# A minibinder against a DUF86 domain-containing protein

The target was a DUF86 domain-containing protein from the Patescibacteria group.

Target sequence: MNRDDAYLAYMRDAIRKIEQFTAGTDVNSFARDEKTQSAVMLQLMLIGEMAKKLFETTKASFKLPWKEIAGFRDRVIHDYYDMDLDIIWDTVREDIPALKEVLGQANA

Starting binder sequence: SEIEILWAIRLIQQDLLKAVGKGGTQESDIKALAKEFKDQIIKAAGEPPLKKIAEDYFEKNKDDIIAALRRALAASQ

All structures and changes in binding were computed rather than measured, and reflect a prediction of each variant's interface.

## The middle of helix 1

The first step was R10Y. On the binder's helix 1, R10 lay against target F72, I87, D90 and D95 and formed salt bridges with E94 and D95. Introducing R10Y greatly decreased predicted affinity, and the variant could not be placed reliably on the target. Tyrosine offers bulk but no positive charge, so the loss of the salt bridges probably mattered. The starting sequence remained the working design, to be replaced only when a step improved on it.

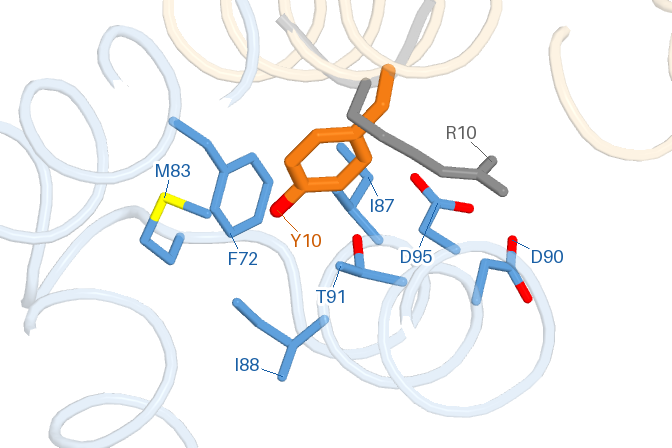
R10Y on the starting pose, with the old side chain gray, the new one orange and target residues, including F72, I87 and D95, blue. These views use one predicted model apiece and draw its polar contacts as dashes; the text goes by what most predictions agree on, which may be fewer bonds.

L17R replaced a binder leucine that rested on D84, in a target loop. As far as predicted binding went, the mutation was detrimental, and it was dropped. Yet the arginine made salt bridges with target D82 and D84 and a hydrogen bond to the D82 backbone. These contacts do not explain the loss, though exposed ion pairs often repay little of the cost of ordering a long side chain.

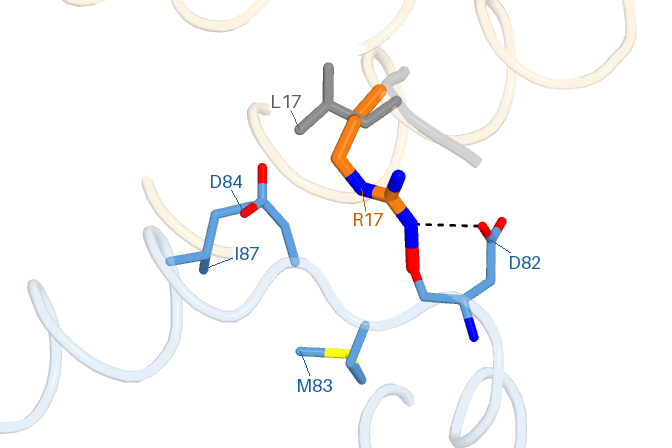
L17R beside target D82, M83, D84 and I87.

W7V/Q13G shortened two binder side chains. W7 had spread across target P65, E68, I69, F72, T91, D95 and I96, while Q13 touched target I87. When binding was modelled, the pair hurt it badly, leaving no dependable arrangement of the complex. Valine may have underfilled the tryptophan's site, and glycine may have loosened the helix, but the two effects could not be separated.

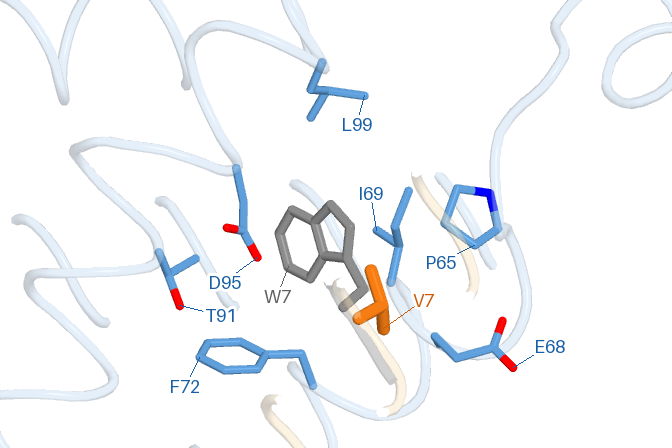
W7V on the starting pose, among target P65, I69, F72 and T91.

Next came L11K/D15L. Binder L11 covered target E68, G71, F72 and R75, and binder D15 paired with R75 while sitting near the like charge of target D79. In this binder, the two mutations sharply reduced predicted binding, and the docking became uncertain. Any relief near D79 was presumably outweighed by losing the salt bridge, by putting a lysine near R75, or by both.

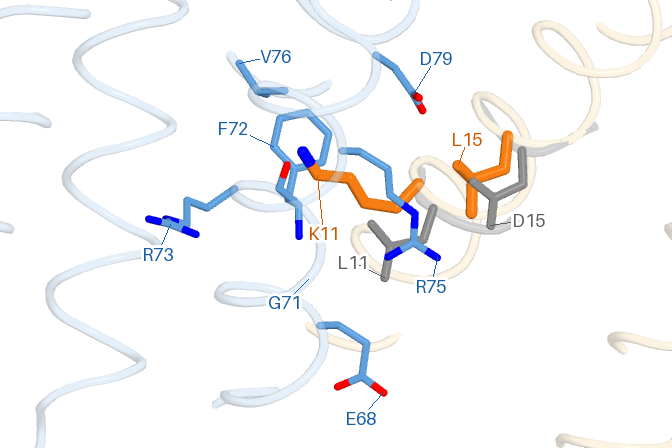
L11K/D15L on the starting pose, facing target E68, F72, R75 and D79.

W7M/R10I changed two binder residues that both touched target F72 and D95. According to the prediction, it made the binder far worse at holding the target, with no trustworthy placement. The pair removed an aromatic ring and a positive charge together, which suggests that hydrophobic character alone was not enough for this patch.

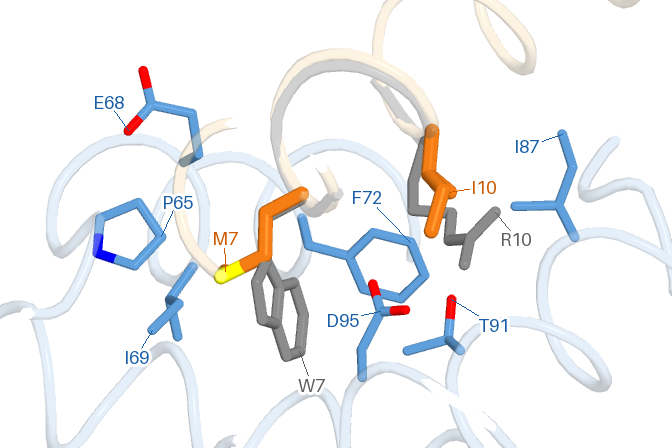
W7M/R10I on the starting pose, with target I69, F72, I87 and D95.

Q14R altered a binder glutamine that leaned on target R75 and M83 and hydrogen-bonded to the backbone of D82 and D84. The change greatly decreased computed affinity, and no clear binding mode emerged. Arginine was probably too long to reproduce the amide's hydrogen bonds, and it would also have brought a positive charge close to target R75.

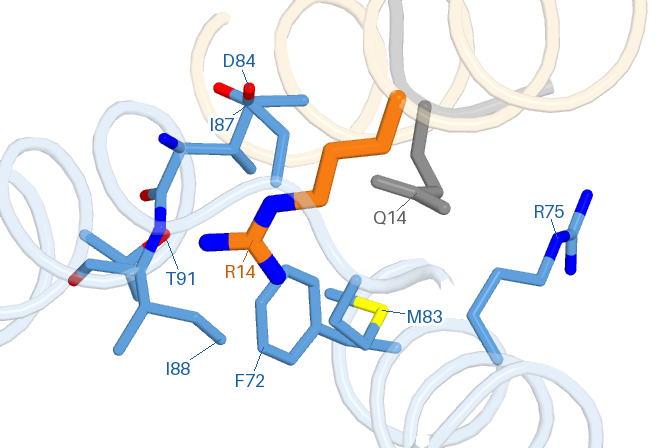
Q14R on the starting pose, near target R75, M83, D84 and I87.

W7F put a smaller aromatic ring where the binder's tryptophan lay between the target helices carrying I69 and F72 on one side and T91 and I96 on the other. Introducing it greatly increased predicted affinity, and this variant became the working design. The phenylalanine kept all the tryptophan's partners except I96, and binder I3 gained a contact with target D95. The smaller ring may have let helix 1 seat better, although the contacts changed little for so large a gain.

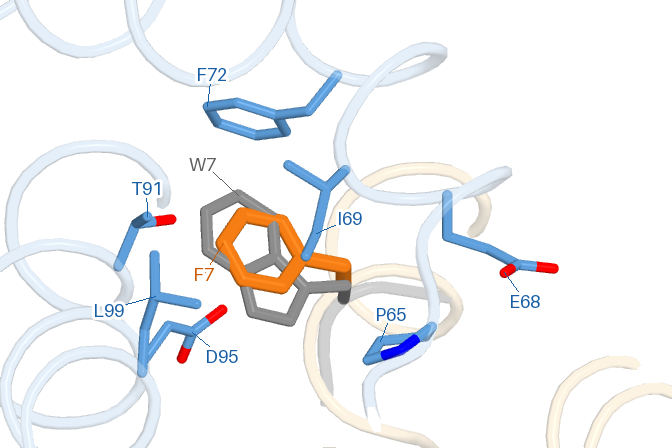
W7F among target P65, E68, I69, F72, T91 and D95.

With F7 in place, R10H replaced the binder arginine that bridged to target E94 and D95. For predicted binding it was strongly detrimental, and the complex could not be modelled with confidence. Histidine is shorter and mostly neutral, so, like tyrosine and isoleucine, it probably could not supply the reach and charge that this acidic patch favored.

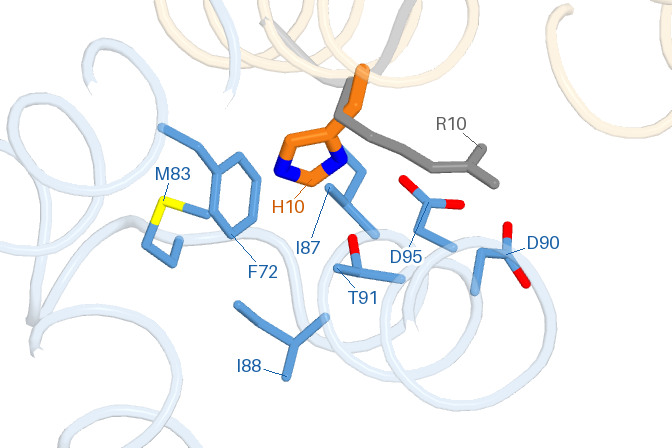
R10H on the working design's pose, with target F72, I87, D90 and D95.

## Around target D79 and the neighboring loop

K18R exchanged one basic residue for another where the binder's lysine lay against target D79 and formed a salt bridge with it. In the modelling, the swap hurt binding severely and left the binder's position unresolved. The charge was preserved, and the contacts offer no explanation. Perhaps the broader guanidinium group fitted poorly.

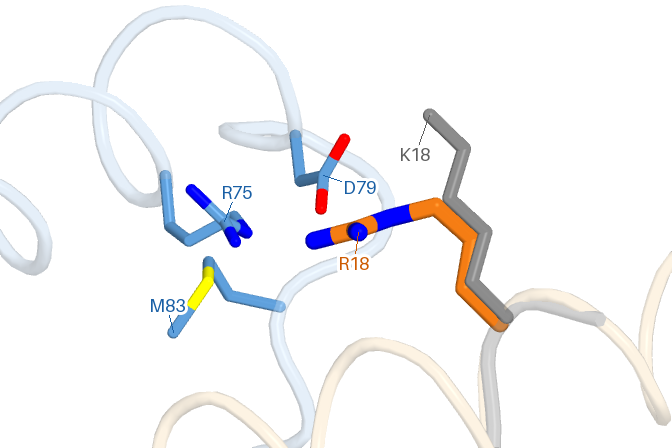
K18R on the working design's pose, beside target R75, D79 and M83.

Q14W/K18A removed both that lysine and the binder glutamine that held the backbone of target D82 and D84. Together the mutations reduced predicted binding by a wide margin. W14 settled against target F72, R75, V76, D79, M83, I87 and I88, but the backbone hydrogen bonds were gone, and A18 made no lasting contact. The extra packing apparently could not make up for the lost polar interactions.

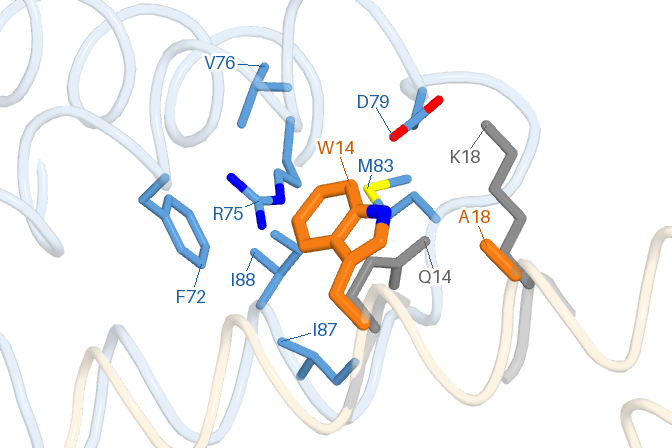
Q14W/K18A with target F72, R75, V76, D79, M83 and I87.

L6R/Q14W combined the same tryptophan with a change to binder L6, which lay on target E94 and D95. This time K18 was left in place. The prediction made this binder much worse at holding the target. R6 added a salt bridge to target D95 and W14 a hydrogen bond to target D79, while binder R10 stopped packing against D95. Tryptophan at 14 was the common suspect in both pairs, but it was never tested alone.

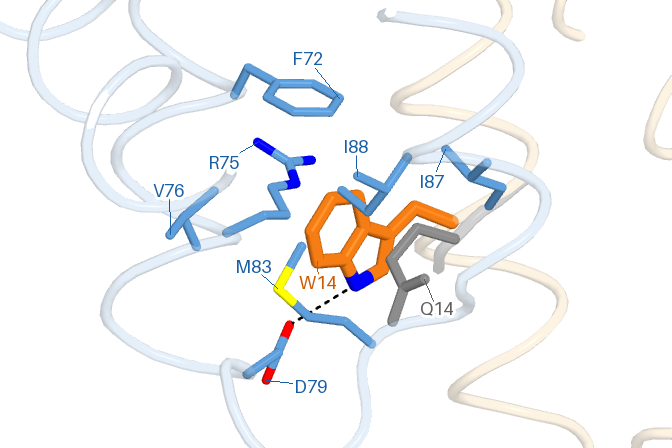
Q14W among target F72, R75, V76, D79, M83 and I88.

Q14D put a short acid in place of the binder glutamine that touched target M83 and bonded to the backbone on either side of it. The change steeply decreased expected affinity, and no reliable complex was obtained. Aspartate cannot donate hydrogen bonds as an amide does, and target D79, D82 and D84 may have repelled it. Every replacement at 14 was consistent with a need for glutamine's particular length and bonding.

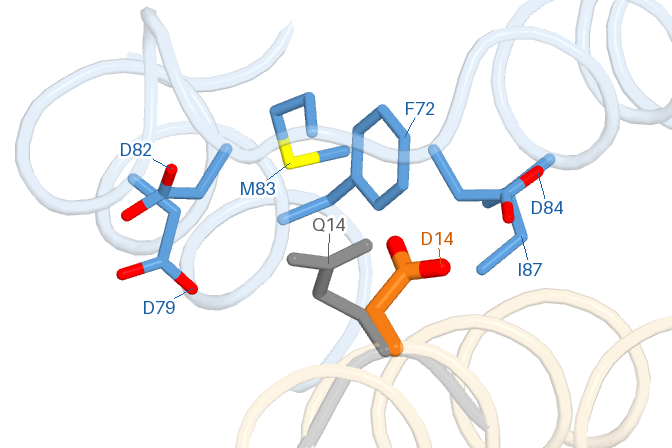
Q14D on the working design's pose, near target D79, D82, M83 and D84.

L17G stripped away the binder side chain that rested on target D84. Introducing it decreased predicted affinity substantially, so the working design still carried only W7F. The glycine had no stable contact with the target and may also have weakened the helix. Since arginine had lost ground here too, the position seemed to prefer an uncharged, helix-forming side chain.

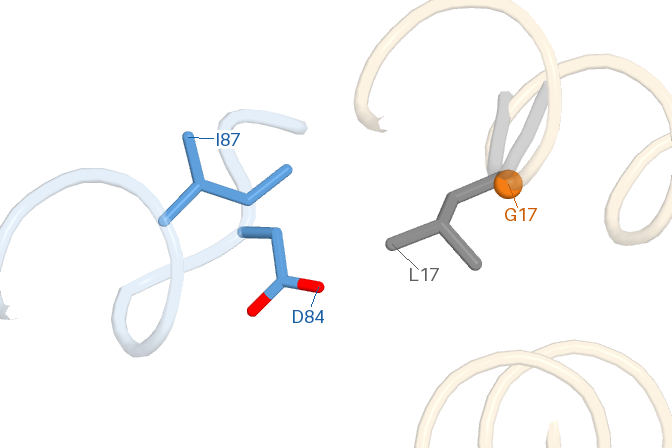
L17G opposite target D84 and I87.

## Position 7, its neighbors and helix 3

L11I moved the branch point of the binder side chain that lay over target E68, G71, F72 and R75. In terms of predicted binding it was beneficial, and it joined the working design. I11 kept the first three contacts and gave up R75, while binder Q14 gained a contact with target I87. Isoleucine may have fitted more closely over the shallow surface at target G71.

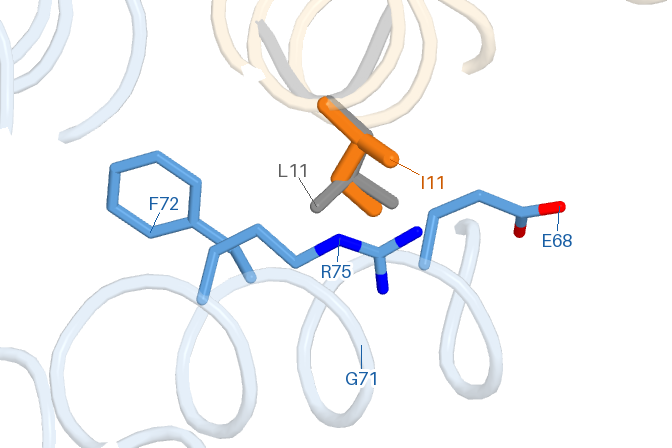
L11I against target E68, G71, F72 and R75.

E4M/D64K replaced two of the binder's acids. E4, on helix 1, touched target K63, and D64, on helix 3, had no consistent partner on the target. The pair helped binding in the computed comparison and was carried forward. M4 lay along target K63, L64 and P65, binder K64 formed a salt bridge with target D90, and binder I3 picked up target L99. Wider packing, a better charge match to this acidic surface, or both could have been responsible.

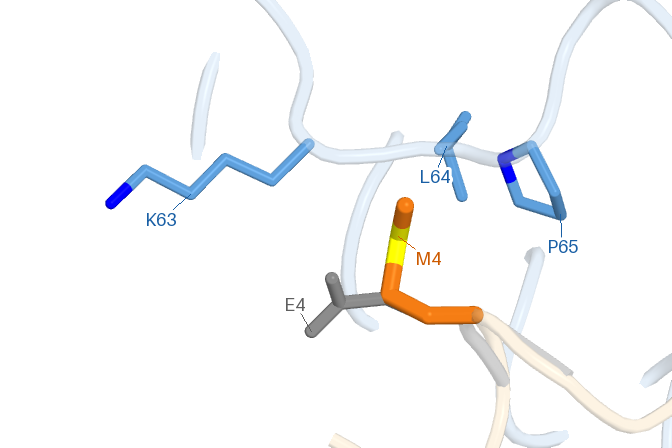
E4M alongside target K63, L64 and P65.

F7N/Y57A removed two aromatic rings from the binder. F7 contacted target E68, I69, F72, T91 and D95, whereas Y57, on helix 3, only grazed target E94. The mutations drastically reduced predicted binding, gave no credible docking and were discarded. A small polar residue at 7 was the likelier cause, though Y57 might also have supported the binder's own fold.

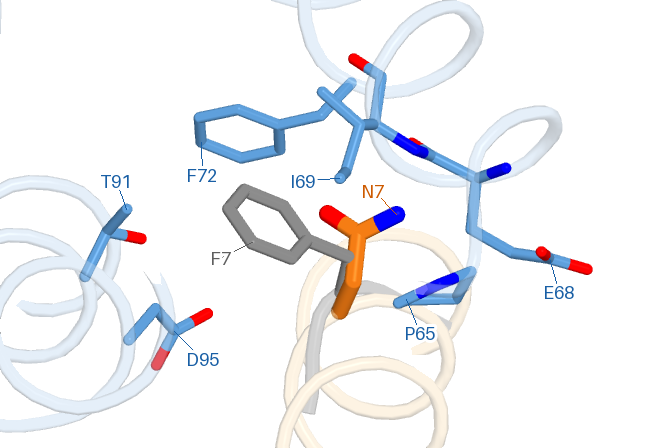
F7N on the working design's pose, among target E68, I69, F72, T91 and D95.

M4Q placed a polar side chain of similar length where the binder's methionine ran along target K63, L64 and P65. According to the prediction, the binder was about as good at holding the target as before, and M4 was retained. Q4 traded the packing for a hydrogen bond to the backbone of target K63. Either the two interactions were of similar value, or the earlier gain owed more to D64K or to removing the charge of E4.

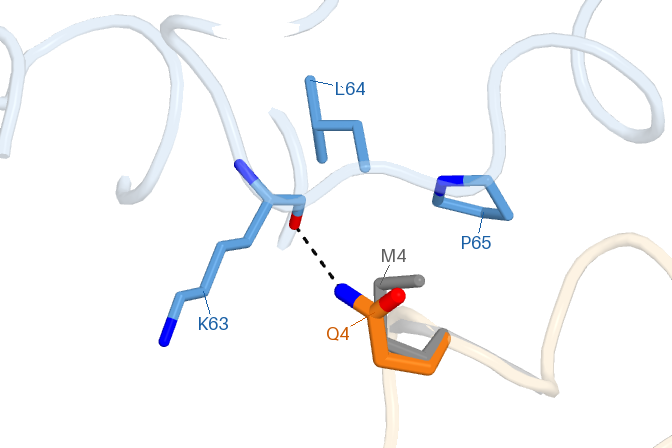
M4Q beside target K63, L64 and P65.

## The interface as a whole

The best design carried E4M/W7F/L11I/D64K. It was predicted to bind far better than the start, and its interface was modelled with confidence.

Final binder sequence: SEIMILFAIRIIQQDLLKAVGKGGTQESDIKALAKEFKDQIIKAAGEPPLKKIAEDYFEKNKDKIIAALRRALAASQ

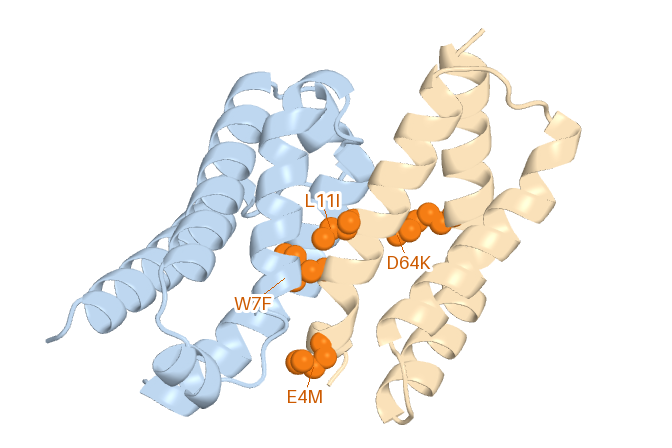
The final complex, with the target pale blue, the binder pale orange and the side chains that differ from the start shown as orange spheres.

The predictions favored an interface carried by helix 1, with closely fitted nonpolar side chains around target F72. Binder position 7 did best with phenylalanine, well ahead of tryptophan, and position 11 preferred isoleucine to leucine. Binder I3 and L6 extended the packing near target D95. Leucine was the best residue tried at 17, while position 4 accepted either methionine or glutamine.

The favored polar residues on the binder were arginine at 10 for target E94 and D95, glutamine at 14 for the backbone of target D82 and D84, and lysine at 18 for target D79. Binder D15, K64 and R71 added salt bridges to target R75, D90 and D86 respectively, though none of the three was tested alone.

The predictions argued against replacing the binder's R10 or Q14, against glycine or arginine at 17, and against even the conservative arginine at 18. Every variant without an aromatic ring at 7 also fared badly, although each carried a second mutation. Extra contacts were a poor guide on their own, since several variants gained salt bridges or packing and still lost predicted affinity.